# Changing a nanobody against a VOC domain-containing protein

The target is a VOC domain-containing protein.

Target sequence: MKILQTLSRLYVNDLTSALEFHEELLGSPAAMRFKIPQIGLELAQIENILLIAGSDEALKPFRSTQATFLVDSLDEFKAYLEEKGAEILRGPNKVPTGKNMTVKHPDGSIVEYVEHSNRPENKK

Starting nanobody, numbered sequentially along its chain: QVQLVESGGGLVQSGDSLRLSCTASGRESSFLGMGWYRQAPGKRRELVADIYWNGVIIYADSVKGRFTISRDNTKDTVYLQMNSLKPEDTAVYYCNARDGLISPPYWGKGTQVTVSS

Co-folded model of the target and the binder:
């Protein structure tokens, strides 16, 4: 079981200005940008940063989740984390892109764990 | 094959109350969020109320103080208590459920609410 990437979730009110700042700071363009108008959110990923933009009200359900960990096997991580005293707050849920769950670590930090169905490594 | 089934719609008079319910089937764990959207003729579908896995609730400004969203202990059923209904609340009300921010949400087929003056 392996953590493939850790993403810091940064909650901002304006994606355009935050994206310009972070692209310049990190020297890389956003790898992904996605709009969710139904709930008033926009997302962008730059390297290991996940920007989540919206009004303070729109952000409120999501602010408690502090990080997103991309993993190779969500089921193996679930078993390991439960053995170590973590609490599964939501999921695992199977979605078209793979699986996800939200976990409270023993120290109280809240992290979303994501397994993608079609990882770019050697699955072919 | 998640399915969302709404019930509780109908024809009422201005000032009346209705209670909508939506039950999810075809899954084993709770959603990221569940809620209600509505669409009046000629208008875009709009958020009415959402309730998230951590208990955070969001209401549209137009319904605050009149509508209350809740869910049962199993988190498979969400309710919308609609008080002090107005003719402008007339719409098809759709149940919505979301497993992730990037994944498409699930939608119910809708239930009609009609408020006559």
């Amino acid at each position: 079981m392996k953590i493939l990437q850790t993403l810091s979730r940064l909650y901002v009110n304006d994606l355009t200005s935050a994206l310009e700042f972070h692209e310049e700071l990190l020297g890389s363009p956003a790898a992904m940008r996605f709009k969710i108008p139904q709930i008033g959110l926009e997302l962008a990923q730059i390297e290991n940063i996940l920007l989540i933009a919206g009004s303070d009200e729109a952000l409120k359900p999501f602010r408690s989740t502090q990080a997103t960990f991309l993993v190779d096997s969500l089921d193996e991580f679930k078993a390991y984390l439960e053995e170590k005293g973590a609490e599964i707050l939501r999921g695992p849920n199977k979605v078209p892109t793979g699986k996800n769950m939200t976990v409270k670590h023993p120290d109280g930090s809240i992290v979303e764990y994501v397994e993608h169905s079609n990882r770019p490594e050697n699955k072919k | 094959q998640v399915q969302l089934v709404e019930s509780g719609g109908g024809l009422v008079q201005s000032g009346d109350s209705l209670r909508l319910s939506c039950t999810a089937s075809g899954r084993e764990s709770s959603f990221l969020g569940m809620g209600w959207y509505r669409q009046a003729p000629g208008k875009r579908r709009e958020l009415v109320a959402d309730i998230y896995w951590n208990g955070v609730i969001i209401y549209a400004d137009s319904v605050k103080g009149r509508f209350t969203i809740s869910r049962d202990n199993t988190k498979d059923t969400v309710y919308l208590q609609m008080n002090s209904l107005k003719p402008e609340d007339t719409a098809v009300y759709y149940c919505n459920a979301r497993d992730g921010l990037i994944s498409p949400p699930y939608w119910g087929k809708g239930t009609q609410v009609t408020v006559s003056s």

All structures and shifts in binding described here are computed predictions, unconfirmed by measurement.

## Round 1: Asp99→Pro

Does Asp99→Pro in CDR3 reduce the binder's affinity for the target?

Result: No, predicted affinity increases, and this variant becomes the current lead. Proline keeps the backbone hydrogen bond to target Arg90 and the packing against Asn93 and Val95, and adds a backbone bond to Asn93. Its ring may also steady the loop.

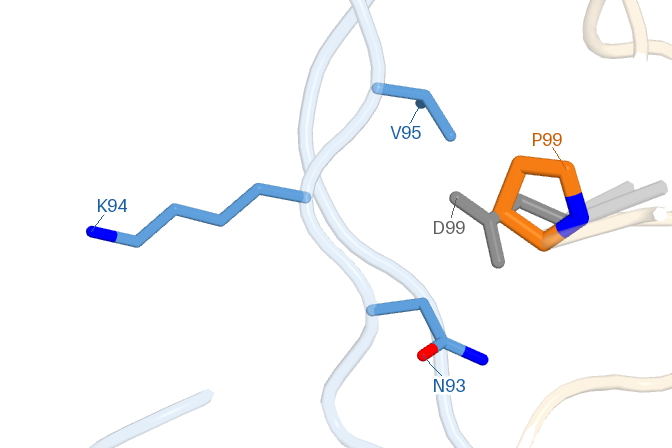
Asp99→Pro beside target Asn93, Lys94 and Val95, with the old side chain gray, the new one orange and target residues blue. In every panel, a dashed line is a polar contact in that particular model; the description keeps to bonds found in a majority of the models.

## Round 2: Ser30→Asp, Val56→Ile, Ser103→Phe

Do these changes do anything to binding?

Result: Yes, they strengthen predicted binding and are carried forward. Where Ser103 meets only target Val95, Phe103 also reaches Gly98, Lys99, Asn100 and Val114, plausibly burying more surface. In CDR1, Asp30 adds contacts with target Arg90 and Gly91, while CDR2's Ile56 rests on target Lys60 and Pro61 as valine does. Binder Pro99 loses target Asn93, and binder Tyr37 its hydrogen bond to Gln38. No single change can be credited.

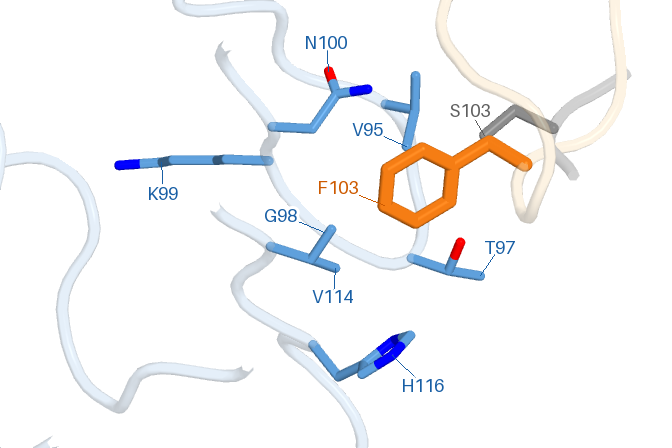
Ser103→Phe among target residues including Val95, Asn100 and Val114.

## Round 3: Asp30→Asn

Which binds more tightly, the Asp30→Asn variant or the current lead?

Result: Neither; they look equivalent in prediction, so Asp30 stays. Asparagine still engages target Arg90, Gly91 and Asn93, suggesting that the negative charge is dispensable.

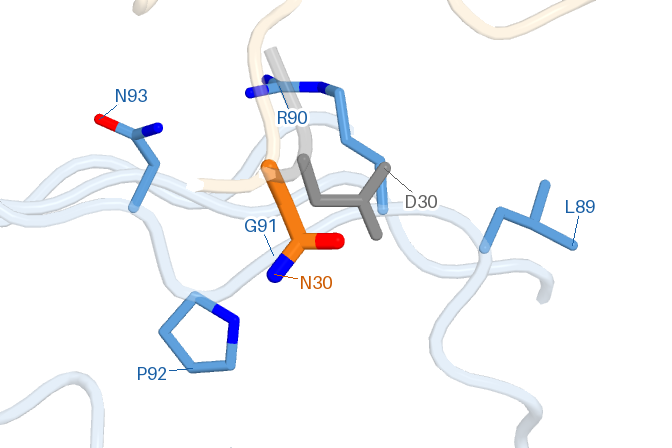
Asp30→Asn along the target stretch from Leu89 to Asn93.

## Round 4: Ile56→Gly, Tyr59→Gly, Phe103→Tyr

Is this variant better, worse or the same as the current lead?

Result: Far worse in predicted binding, so it is dropped. Gly56 loses target Lys60 and only grazes Pro61. Tyr103 hydrogen-bonds to target Thr97 but leaves Gly98, Lys99, Asn100 and Val114. Binder position 59 has no lasting target contact either way, though the new glycines may loosen CDR2.

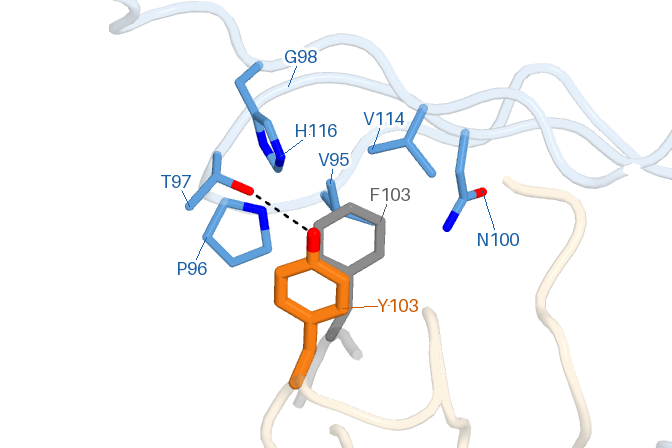
Phe103→Tyr near target Val95, Pro96 and Thr97.

## Round 5: Leu101→Asn

Is Leu101→Asn a gain-of-affinity change?

Result: No, predicted affinity falls sharply, and Leu101 stays. This CDR3 leucine sits against target Ile36 and Phe62, whereas the variant cannot be placed reliably on the target. A polar amide probably suits that hydrophobic patch poorly.

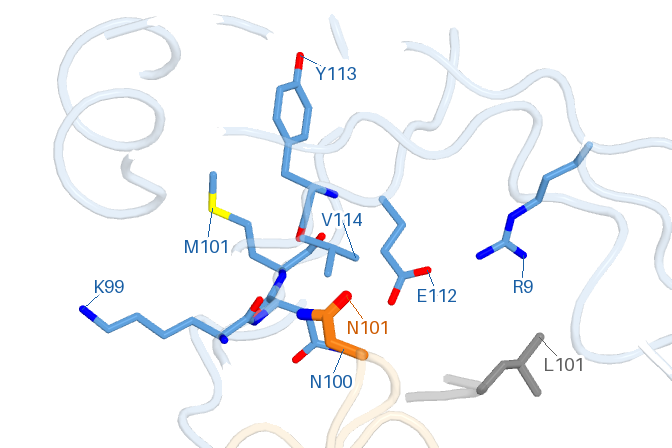
Leu101→Asn laid onto the earlier design's pose, with target Arg9, Asn100 and Glu112.

## Round 6: Leu32→Glu, Ile102→Leu

Does this pair of changes reduce affinity?

Result: No, computed affinity rises, and both join the current lead. Like leucine, Glu32 in CDR1 lies against target Phe62 and Arg90. Its charge may complement Arg90, although the target's negative Glu112 is also close. Leu102 trades isoleucine's packing against target Phe34 and Val114 for lighter contacts spreading to Met32, Leu43 and Leu70, among others. These contacts do not clearly explain the gain.

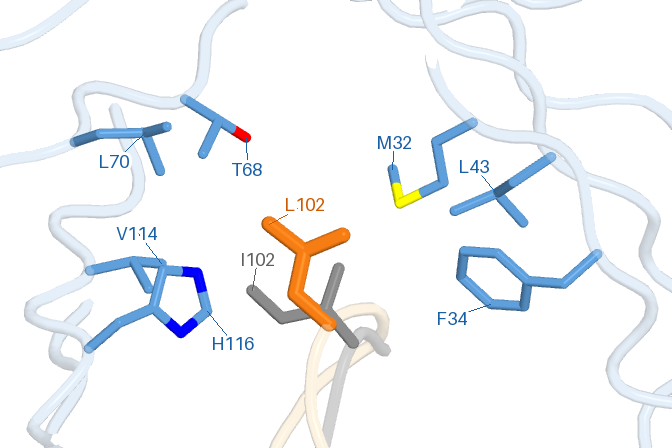
Ile102→Leu amid target Met32, Phe34, Leu43, Leu70 and Val114.

## Round 7: Ser29→Val, Arg98→Ser, Leu101→Arg

Do these changes affect binding at all?

Result: Yes, they greatly weaken predicted binding and are discarded. In the current lead, Ser29 brushes target Asn93, Arg98 leans on target Ile39, and Leu101 meets target Ile36, Leu43 and Phe62. The variant yields no dependable complex. A charge in that hydrophobic patch is a likely cause, but is not tested alone.

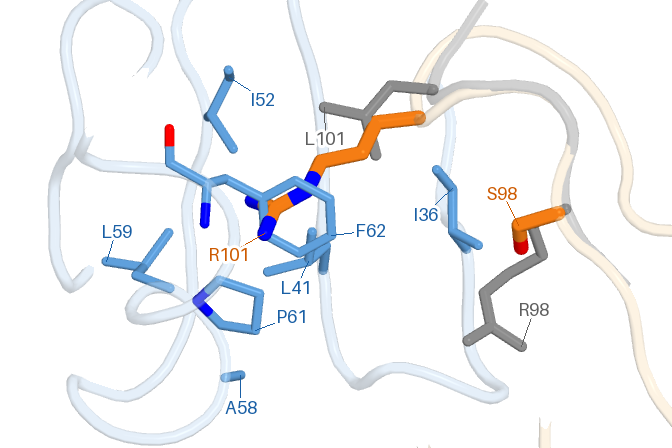
Leu101→Arg and Arg98→Ser laid onto the earlier design's pose, with target Ile36, Leu41 and Phe62.

## Round 8: Tyr52→Met, Arg98→Val

Compare this variant with the current lead: which binds more tightly?

Result: The current lead, by a wide predicted margin, so it stands. Tyr52 in CDR2 covers target Pro61 and Phe62, but methionine keeps only Pro61. Val98 scarcely reaches target Ile39, where the longer arginine rests. Either loss of packing could matter.

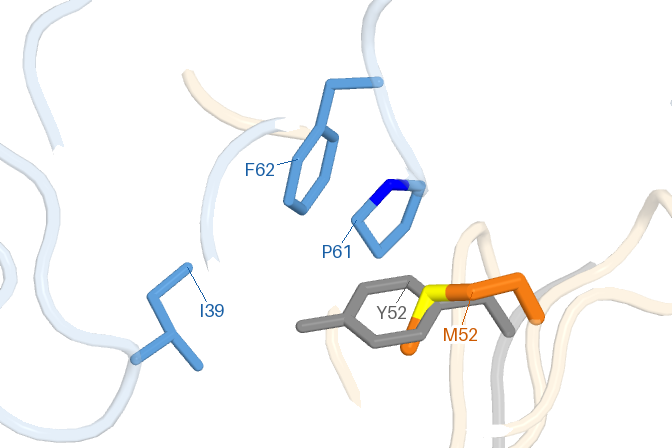
Tyr52→Met with target Ile39, Pro61 and Phe62.

## Round 9: Gly100→Thr

Is the Gly100→Thr variant better, worse or the same for binding?

Result: Worse, as modelled, so Gly100 stays in CDR3. Glycine only skims target Asn100 and Glu112, while threonine packs against the first and hydrogen-bonds to the second. Binder Tyr37, however, loses its bond to target Gln38. Glycine's small size or backbone freedom may be worth more than the added contacts.

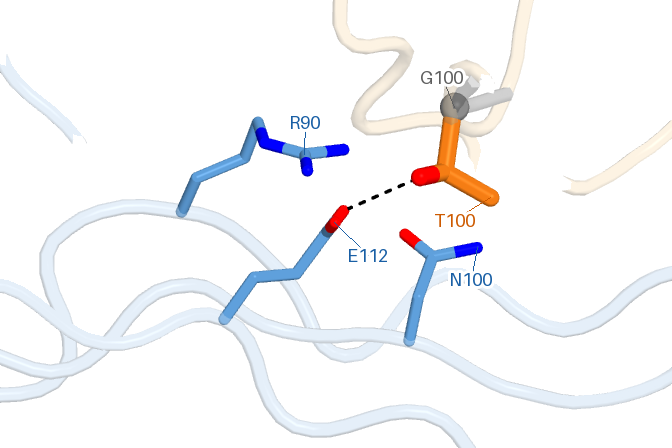
Gly100→Thr beside target Arg90, Asn100 and Glu112.

## Round 10: Gly100→Pro, Leu101→Phe, Phe103→Trp

Does this combination gain affinity?

Result: No, predicted affinity drops steeply, and none of it is kept. The original residues nestle against target side chains including Asn100, Phe62 and Val114; the variant has no trustworthy placement. Larger rings and a stiffer backbone may keep CDR3 from fitting.

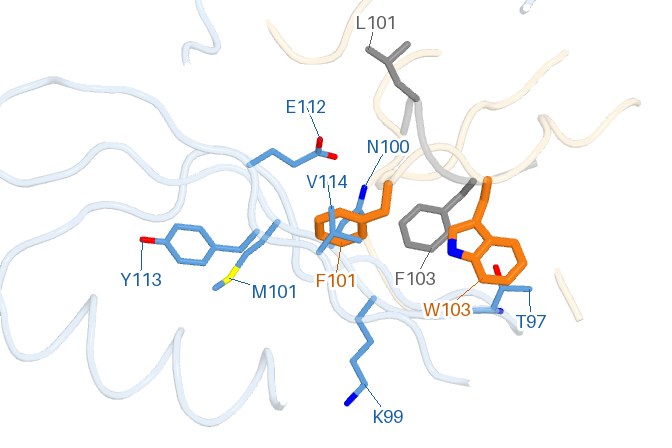
Phe103→Trp and Leu101→Phe laid onto the earlier design's pose, with target Asn100, Glu112 and Val114.

## Round 11: Tyr52→Leu, Phe103→Thr, Tyr106→Ile

Do these changes reduce affinity?

Result: Yes, computed affinity decreases greatly, so the current lead stays. They remove the rings lying on target Pro61 and Phe62 and around Val95. Lost aromatic packing is a reasonable explanation, but the variant's position is too uncertain to assign new contacts.

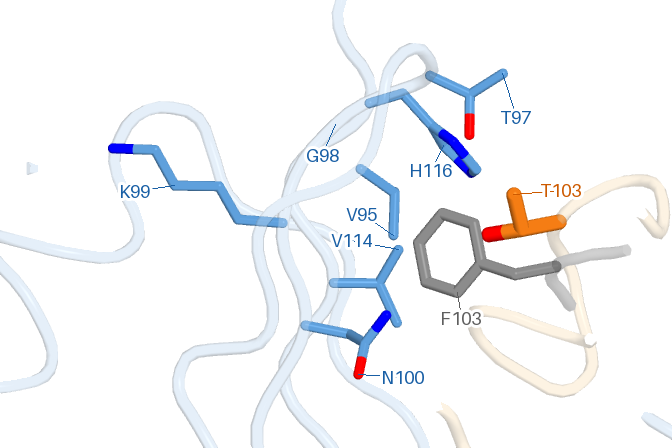
Phe103→Thr with target Val95, Asn100, Val114 and His116.

## Round 12: Asp30→Ser, Glu32→Leu, Phe103→Ser

Does restoring these starting residues do anything to binding?

Result: Yes, it weakens predicted binding and is not adopted. Ser103 retains only target Val95 from phenylalanine's broad footprint, and Ser30 gives up packing against target Arg90 and Gly91. Leu32 has the same packing partners as glutamate. The smaller contact surface may explain the decline.

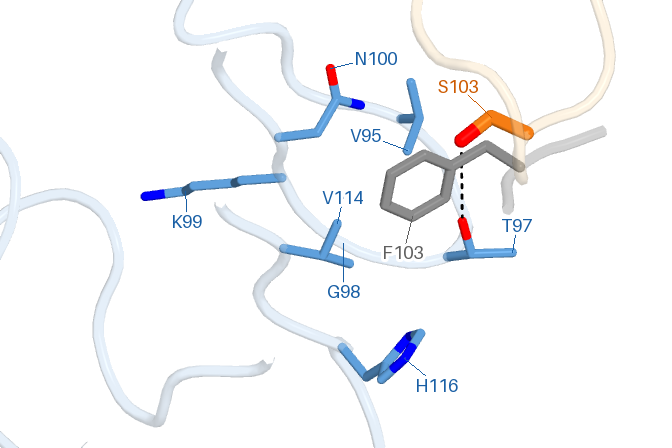
Phe103→Ser with target Val95, Gly98, Asn100 and Val114.

## Round 13: Glu28→Thr, Ser29→Ala

Which holds the target more tightly, this variant or the current lead?

Result: Neither; predicted binding is about equal, and the current lead stays. Thr28 loses a backbone hydrogen bond with target Lys94, while Ala29, like serine, just brushes target Asn93. These CDR1 side chains appear to contribute little.

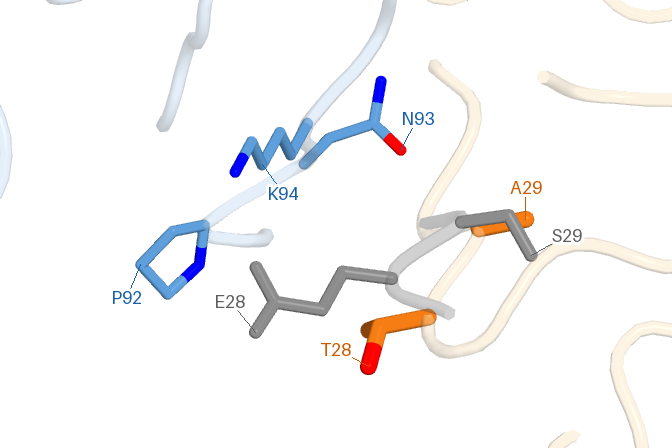
Glu28→Thr and Ser29→Ala beside target Pro92, Asn93 and Lys94.

## Round 14: Glu32→Leu, Gly100→Ser, Phe103→Tyr

Is this variant better, worse or the same as the current lead?

Result: Worse in predicted binding, so it is set aside. Leu32 and Ser100 largely preserve their predecessors' contacts, but Tyr103 holds only target Val95, and binder Asp30 and Tyr37 lose hydrogen bonds. As in round 4, tyrosine's hydroxyl may displace the ring, though neither round isolates it.

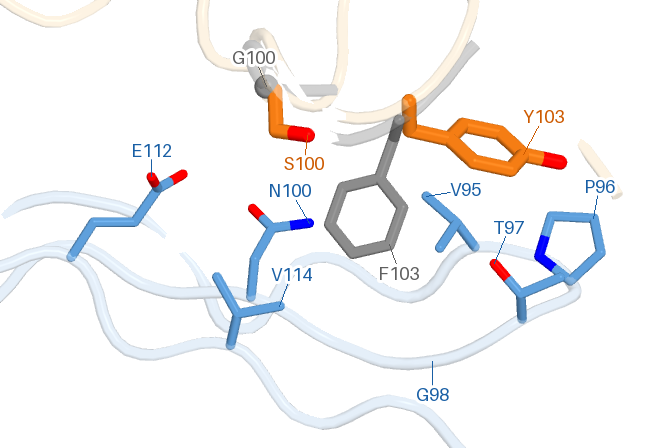
Phe103→Tyr and Gly100→Ser near target Val95, Asn100 and Glu112.

## Round 15: Tyr106→Met

Is Tyr106→Met a gain-of-affinity change?

Result: No, predicted affinity is essentially unchanged, and Tyr106 stays. Methionine makes only glancing contact with target Val95, where tyrosine packs, so this CDR3 ring seems nonessential.

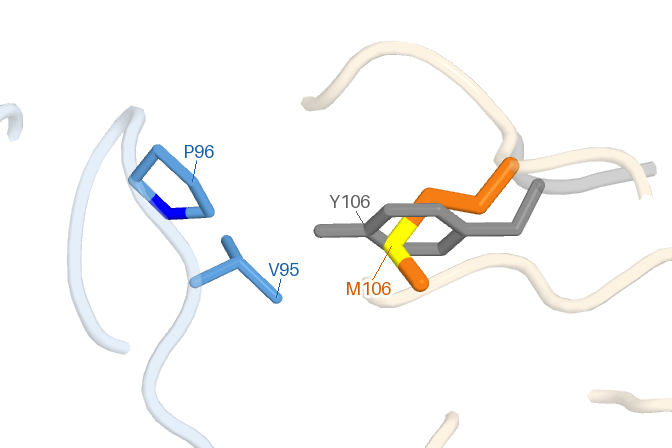
Tyr106→Met beside target Val95 and Pro96.

## Which design is best overall?

The round 6 design carries Ser30→Asp, Leu32→Glu, Val56→Ile, Asp99→Pro, Ile102→Leu and Ser103→Phe. It is predicted to bind far better than the start, with a confidently modelled interface.

Final sequence: QVQLVESGGGLVQSGDSLRLSCTASGRESDFEGMGWYRQAPGKRRELVADIYWNGIIIYADSVKGRFTISRDNTKDTVYLQMNSLKPEDTAVYYCNARPGLLFPPYWGKGTQVTVSS

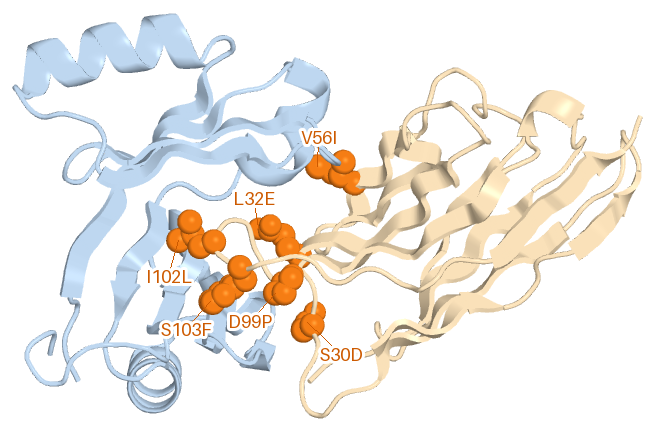
The whole final complex, with the target pale blue, the binder pale orange and side chains that differ from the start as orange spheres.

## What does this target want from a binder?

The predictions favor a closely fitted, hydrophobic CDR3. Single changes support proline at binder position 99, glycine at 100, and leucine at 101 against target Ile36, Leu43 and Phe62. Combined changes suggest phenylalanine at 103, spanning target Val95, Asn100 and Val114, tyrosine at 52 over target Pro61 and Phe62, and side chains long enough to pack at 56 and 98. Binder Glu32 and Leu102 are favored as a pair, while positions 28, 29, 30 and 106 tolerate some variation.

The predictions argue against polar residues at binder position 101, added bulk at 100 and, less directly, small side chains at 103. An extra hydrogen bond does not ensure a predicted gain, so preserving the hydrophobic fit comes first.